Target, the 5-oxoprolinase subunit PxpA from Pseudomonadota: MPNLIPTTQQLHIDLNADLGEGSVNEEAILALVSSANIACGGHTGDERSMRQALHLAKRYGVAVGAHPSFPDREHFGRKPMQMASEQLLHSLQQQIQSLATIAAEVEIPLTHIKPHGALYNQAASDPQLAELIIELILSSGNIYKLFVLAGSKLATRARTAGIDVIEEAFADRRYRRDGSLVPRNMEGAVIEFIPDAIQQSLDLIQTNRIQSIEQEPITMHAQTLCVHGDGAHALSLIRQLKFAFADQQIQIHSYLTSPT

Starting binder, a 120-residue nanobody: QWQLVESGGGLVQAGGSLRLSCTASGFTVSDYFNGWYRQTAGNEREWVALITRLGSINYADSVKGRFTISRDNAKNTVYLQMNSLKPEDTAVYYCTALATTSDGDFKRYWGQGTPVTVSS

Structure prediction before any mutation:
Amino acid sequence: MPNLIPTTQQLHIDLNADLGEGSVNEEAILALVSSANIACGGHTGDERSMRQALHLAKRYGVAVGAHPSFPDREHFGRKPMQMASEQLLHSLQQQIQSLATIAAEVEIPLTHIKPHGALYNQAASDPQLAELIIELILSSGNIYKLFVLAGSKLATRARTAGIDVIEEAFADRRYRRDGSLVPRNMEGAVIEFIPDAIQQSLDLIQTNRIQSIEQEPITMHAQTLCVHGDGAHALSLIRQLKFAFADQQIQIHSYLTSPT
Amino acid sequence: QWQLVESGGGLVQAGGSLRLSCTASGFTVSDYFNGWYRQTAGNEREWVALITRLGSINYADSVKGRFTISRDNAKNTVYLQMNSLKPEDTAVYYCTALATTSDGDFKRYWGQGTPVTVSS
């Protein structure tokens, strides 16, 4: 049996951003990230926006996934919504299928699903929503990777179900000591000072640690870092993150295009 | 408390058929994700078929068109009908259920396995 030369492990992270949500500079952001989550008709988006985002992602070699939500355009999928489980599952299936149909026409594969807004946040811990997300992935043939909040119960639950889970952290959000995100409407939830967001991202990638707002360190493992917000500084943050990662020899690489 | 018991395995010639049964006790099969895996010596368990809580069905490419999973709620039993069997289908077949435990954990349960041998 030949002796294999050990491979030096390079630090790497996927950078992901939300697309098809009507923000300015979507192409510029897409040129800088390694994966994209495309709004597919739940909280926003239509055939035109999905097709445009898919064409751009194909041009820049960016991995793409569906960004389904509660079907609530009025609140942009950010408000909890009471729905019968079968009704919600059907809506999510239609959202994913709408994007998948266009992706086939554009000839770009869909690699993952990242729930949006309230669906993402509630499914992270709520067992009934977690089971519904698991139903969604498994009923689709278990061909999609699933983005989940890093360290969440959903990460464990989905892996137990045999789903290929990608754990996600956030460059510009603060954390509680239990690993949850500080709610967006609370003071200090968003890191406005870019150097602090960069330092949090570096600490995560290099040390698997994030400082909580309670000033207790959290151990956290993530394969993707969310960098797209609707803030005025999104491009500046992404550019400075990429510069810092290059300086620290961290490779930006999608985990999403290769089944092991 | 919670148990899955497989039956119906055995020796069959290539091109033949077998029907595997998996009877659950301690829980209702329709409340959970159910499936079949198989394992050959020296290899990891390979997924074969799935029926979800809401009744969606999926198969591994290697068995599509030959195997059928079904669920009989009155008998609390999951079936795997295996037709047009090939020697490469030889394995120990495991029934599985994916459930939330009383402690709030999310856990996959396995049966003991039933061996299937397909001779050429």

The site spans two helical stretches of the target. One presents hydrophobic Ile134 and Leu138 among Glu131, Glu135 and Ser139, and mostly faces the binder's CDR1 and CDR2. The other offers Arg157, Thr160 and Ala161 to CDR3. Numbering runs sequentially along each chain and follows no antibody scheme. All structures and shifts in binding here are computed, not measured.

The first design makes the change F33N in CDR1, and predicted affinity falls sharply. The binder's Phe33 lies against target Ile134, Glu135 and Leu138, whereas the asparagine variant cannot be placed reliably. A small polar amide is probably poor cover for that greasy patch.

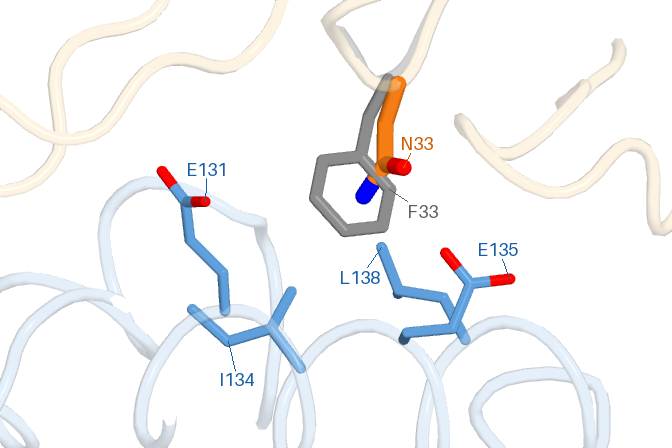
F33N laid onto the earlier pose near Glu131, Ile134, Glu135 and Leu138, with the old side chain gray, the new one orange and target residues blue. Here and below, any dashes link polar atoms that lie close in one sampled model; some don't hold up in repeat predictions, and the text doesn't count them.

With F106L in CDR3, predicted affinity is essentially unchanged, and the start remains the running best. Leucine gives up the ring's contacts with target Glu131 and Ile134, keeps Arg157, and reaches Thr160 and Ala161. Binder Asn58 also gains a hydrogen bond to the backbone of target Ser139, so gains and losses may cancel.

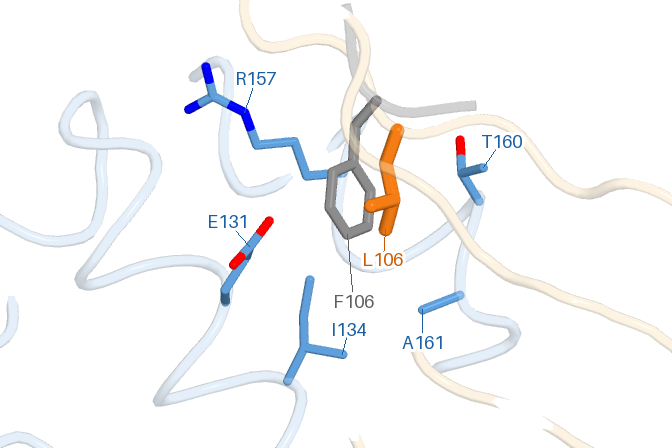
F106L with target Glu131, Ile134, Arg157, Thr160 and Ala161.

S56R, in CDR2, underperforms the start in silico. Serine sits against target Ser139, and arginine may be too bulky there, though the variant yields no dependable structure to check this against.

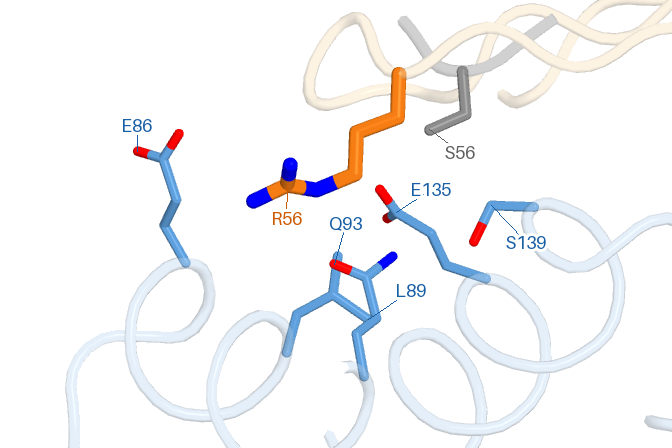
S56R with target Glu86, Leu89, Gln93, Glu135 and Ser139.

With F106M, predicted affinity rises greatly, making this the running best. Methionine rests on target Arg157 and Thr160 in place of the ring's Glu131, Ile134 and Arg157, and binder Arg53 loses a backbone hydrogen bond to target Glu135. Those contacts alone don't explain the gain. Perhaps a flexible, unbranched chain fits more comfortably than either phenylalanine or leucine.

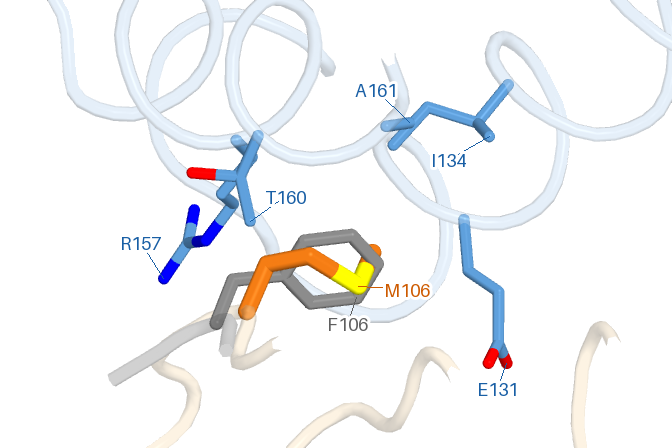
F106M with target Glu131, Ile134, Arg157, Thr160 and Ala161.

Adding F33Y to that design makes the modelled interface deteriorate badly. Phe33 here touches target Glu131, Ile134, Glu135 and Leu138, while tyrosine leaves the binding geometry uncertain. The only difference is a hydroxyl, which may lack room or be costly to bury.

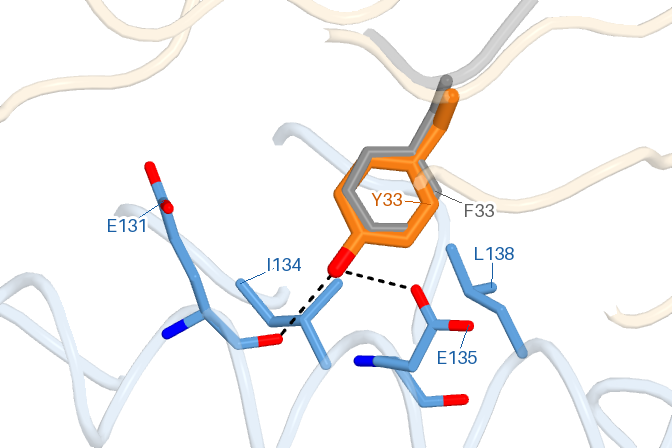
F33Y beside target Glu131, Ile134, Glu135 and Leu138.

F33N, now alongside Met106, underperforms the running best in silico by a wide margin. With the ring gone from the target's Ile134 and Leu138 patch, no trustworthy pose emerges, suggesting that methionine cannot compensate.

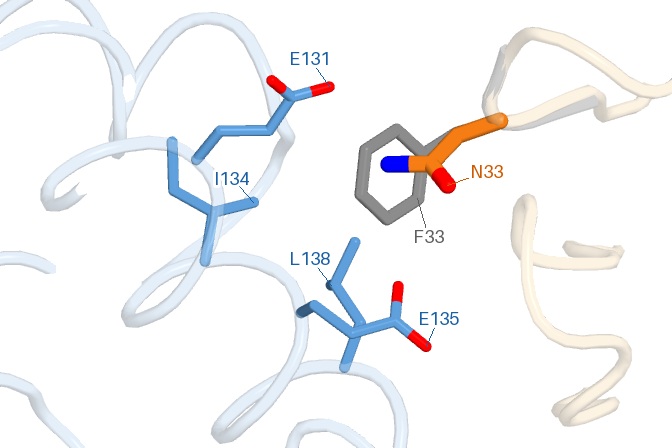
F33N in the Met106 background, beside target Glu131, Ile134, Glu135 and Leu138.

Predicted affinity decreases steeply with T52A in CDR2. Threonine hydrogen-bonds to target Glu135 and nestles against it, Leu138 and Ser139, while alanine merely touches Glu135. Binder Ser56 and Asn58 also lose their hold on target Ser139 and Leu138, respectively. New contacts from binder Leu54 to target Ser85 and Leu89 apparently fail to make up for this.

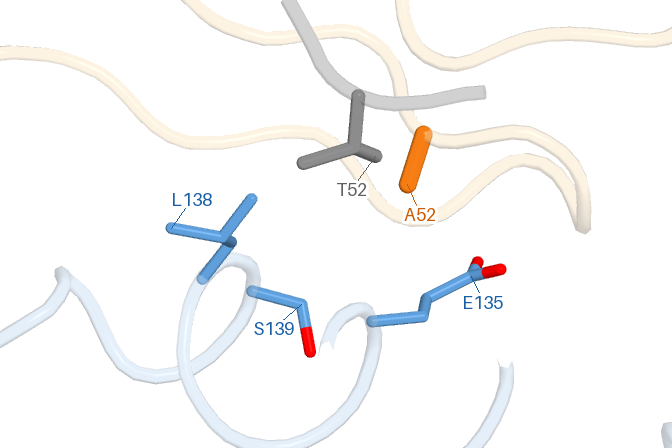
T52A with target Glu135, Leu138 and Ser139.

With T52V, predicted affinity falls too, though less far. Valine has roughly threonine's shape and keeps its packing, but cannot hydrogen-bond to target Glu135, which gains a salt bridge from binder Arg53. Read together, the two changes suggest that both the shape and the hydroxyl of Thr52 contribute.

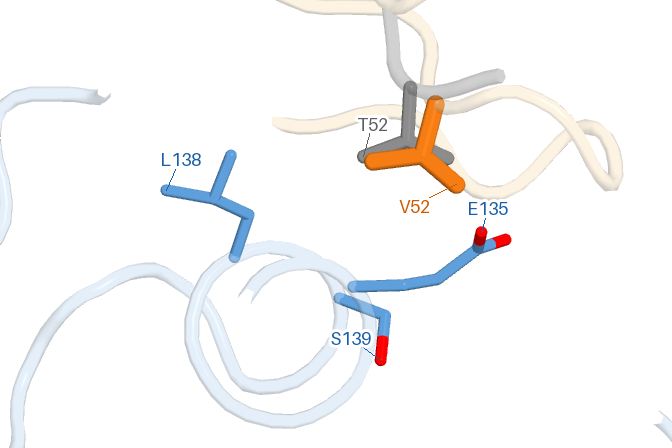
T52V with target Glu135, Leu138 and Ser139.

T100L in CDR3 improves the modelled interface substantially and joins F106M in the running best. Threonine's hydrogen bond to target Glu131 is traded for leucine packing against Pro127, Gln128 and Glu131. Covering the proline ring and neighbouring side-chain carbons is plausibly worth more than a polar bond that competes with water.

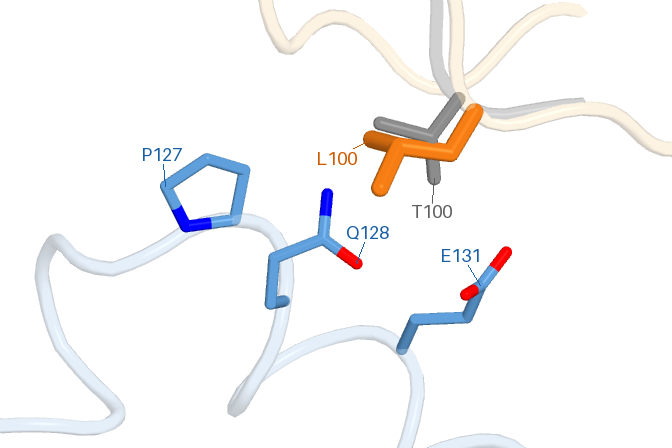
T100L with target Pro127, Gln128 and Glu131.

When F33N is made with both Leu100 and Met106 present, predicted affinity decreases. This time there is a pose to inspect: asparagine only grazes target Glu135 and Leu138, and the ring's contacts with Glu131 and Ile134 vanish. Binder Thr52 also comes off target Leu138. The binder gains an Arg53 salt bridge to target Glu135 and Leu54 contacts with target Glu86 and Leu89, seemingly too little to replace the ring.

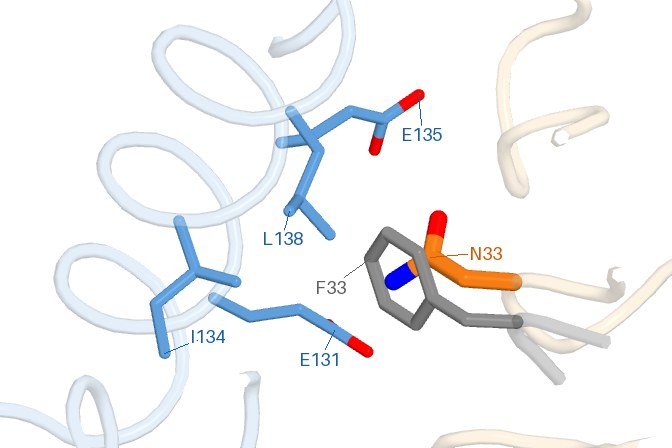
F33N in the Leu100 and Met106 background, beside target Glu131, Ile134, Glu135 and Leu138.

L54G in CDR2 underperforms in silico. Glycine keeps the backbone hydrogen bond to target Glu135, and binder Arg53 adds its own, but leucine's packing against that glutamate is gone. Binder Leu100 also leaves target Gln128. Lost surface coverage or a floppier loop could be responsible.

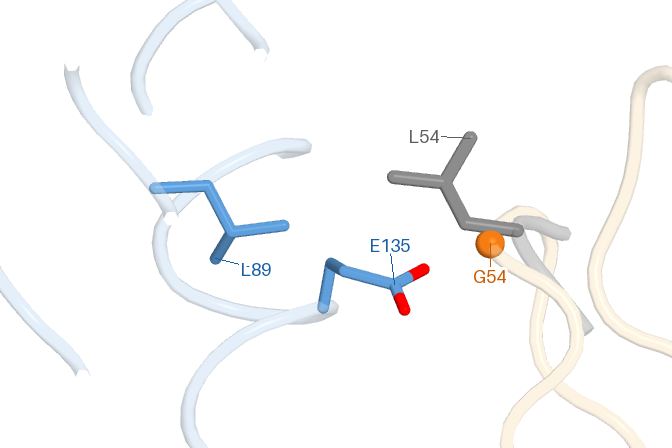
L54G with target Leu89 and Glu135.

With G104R in CDR3, the modelled interface deteriorates severely. The backbone hydrogen bond at this position moves from target Arg157 to Lys153, and the nanobody shifts. Despite new contacts elsewhere, binder Phe33 and Leu50 both leave target Leu138, and Phe33 loses Glu135 too. Glycine probably permits a close approach that a long, positive side chain cannot make beside the target's arginine.

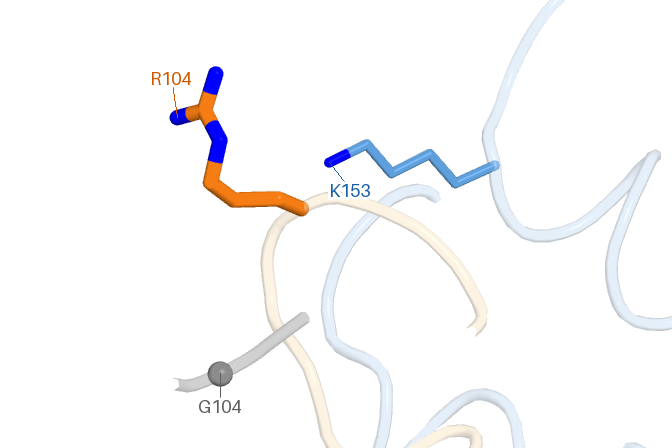
G104R near target Lys153, with the old binder laid onto the new pose.

M106L brings a large fall in predicted affinity. In the running best, methionine reaches target Ile134, Arg157 and Thr160. Leucine retains only Arg157, and binder Leu100 loses target Gln128. This agrees with leucine merely matching phenylalanine earlier, and suggests that shape matters here beyond hydrophobicity.

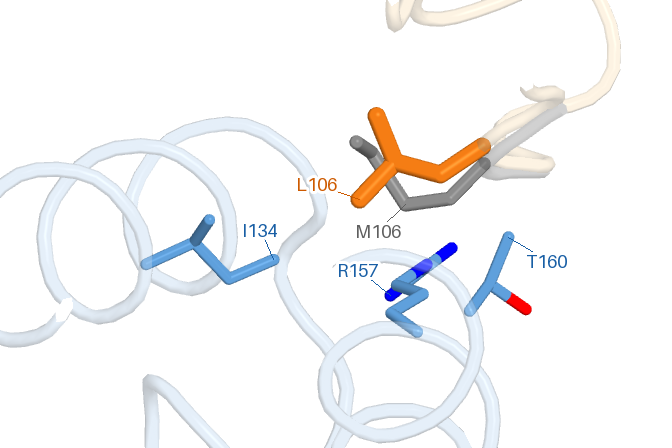
M106L with target Ile134, Arg157 and Thr160.

The design carrying L50E in CDR2 heavily underperforms in silico. Glutamate still touches target Leu138, as leucine does, but the binder repositions, losing Thr52's contact with target Ser139 and Leu54's backbone hydrogen bond to target Glu135. Pressing a charge against a hydrophobic side chain is the likely cost.

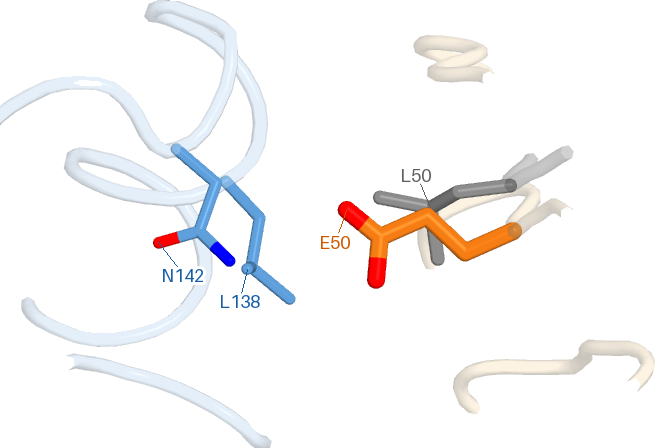
L50E with target Leu138 and Asn142.

Predicted affinity decreases with R108L in CDR3. Arginine hydrogen-bonds to the backbone of target Thr160 and Ala161, whereas leucine only brushes Thr160, and binder Leu100 slips off target Gln128. Backbone carbonyls presumably favor a side chain that can donate hydrogen bonds.

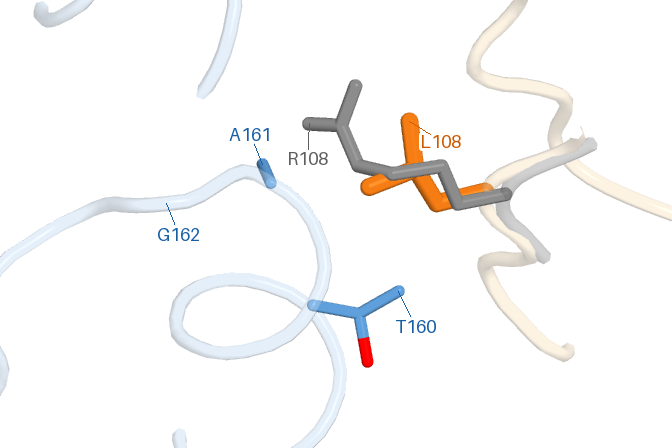
R108L with target Thr160, Ala161 and Gly162.

A99G in CDR3 outperforms the running best in silico and is kept. Alanine has no consistent target contact, glycine only skims target Glu131, and binder Leu100 loses target Gln128, so the contacts don't account for the gain. Extra backbone freedom may help the loop settle.

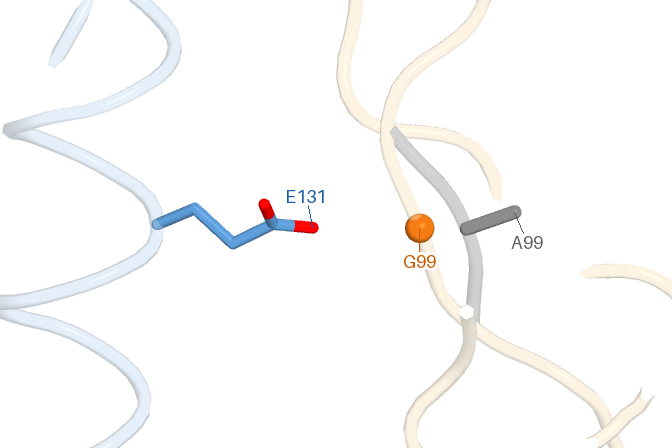
A99G with target Glu131.

The best design overall is A99G+T100L+M106 in its CDR3, that is, the start with A99G+T100L+F106M, and it has a confidently modelled interface and far higher predicted affinity: QWQLVESGGGLVQAGGSLRLSCTASGFTVSDYFNGWYRQTAGNEREWVALITRLGSINYADSVKGRFTISRDNAKNTVYLQMNSLKPEDTAVYYCTALGLTSDGDMKRYWGQGTPVTVSS

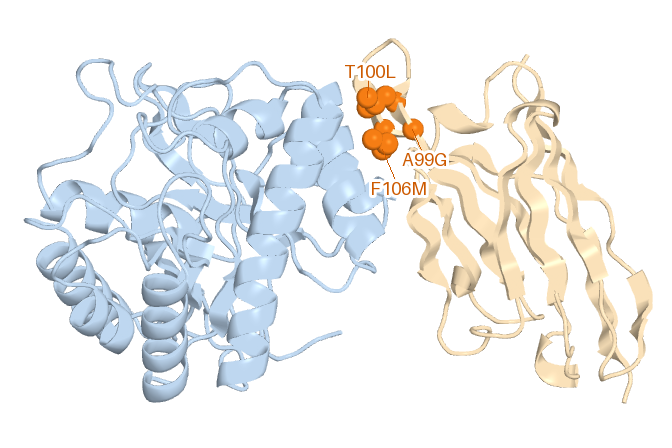
The whole final complex, with the target pale blue, the binder pale orange and the side chains that differ from the start as orange spheres.

For this target, the predictions favor hydrophobic cover over its Ile134 and Leu138 patch, supplied by binder Phe33 and Leu50. Beside that patch, binder Thr52 offers both shape and a hydroxyl to target Glu135, supported by Leu54 and a small residue at binder position 56. In CDR3 they favor leucine at 100 against target Pro127 and Glu131, methionine at 106 against target Arg157 and Thr160, and glycines at 99 and 104. Arginine is preferred to leucine at binder position 108, although its hydrogen bonds are not among the final model's contacts.

On the binder, the predictions argue against asparagine or tyrosine at 33, a negative charge at 50, removing the hydroxyl at 52, trimming 52 or 54, arginine at 56 or 104, and leucine or phenylalanine in place of Met106.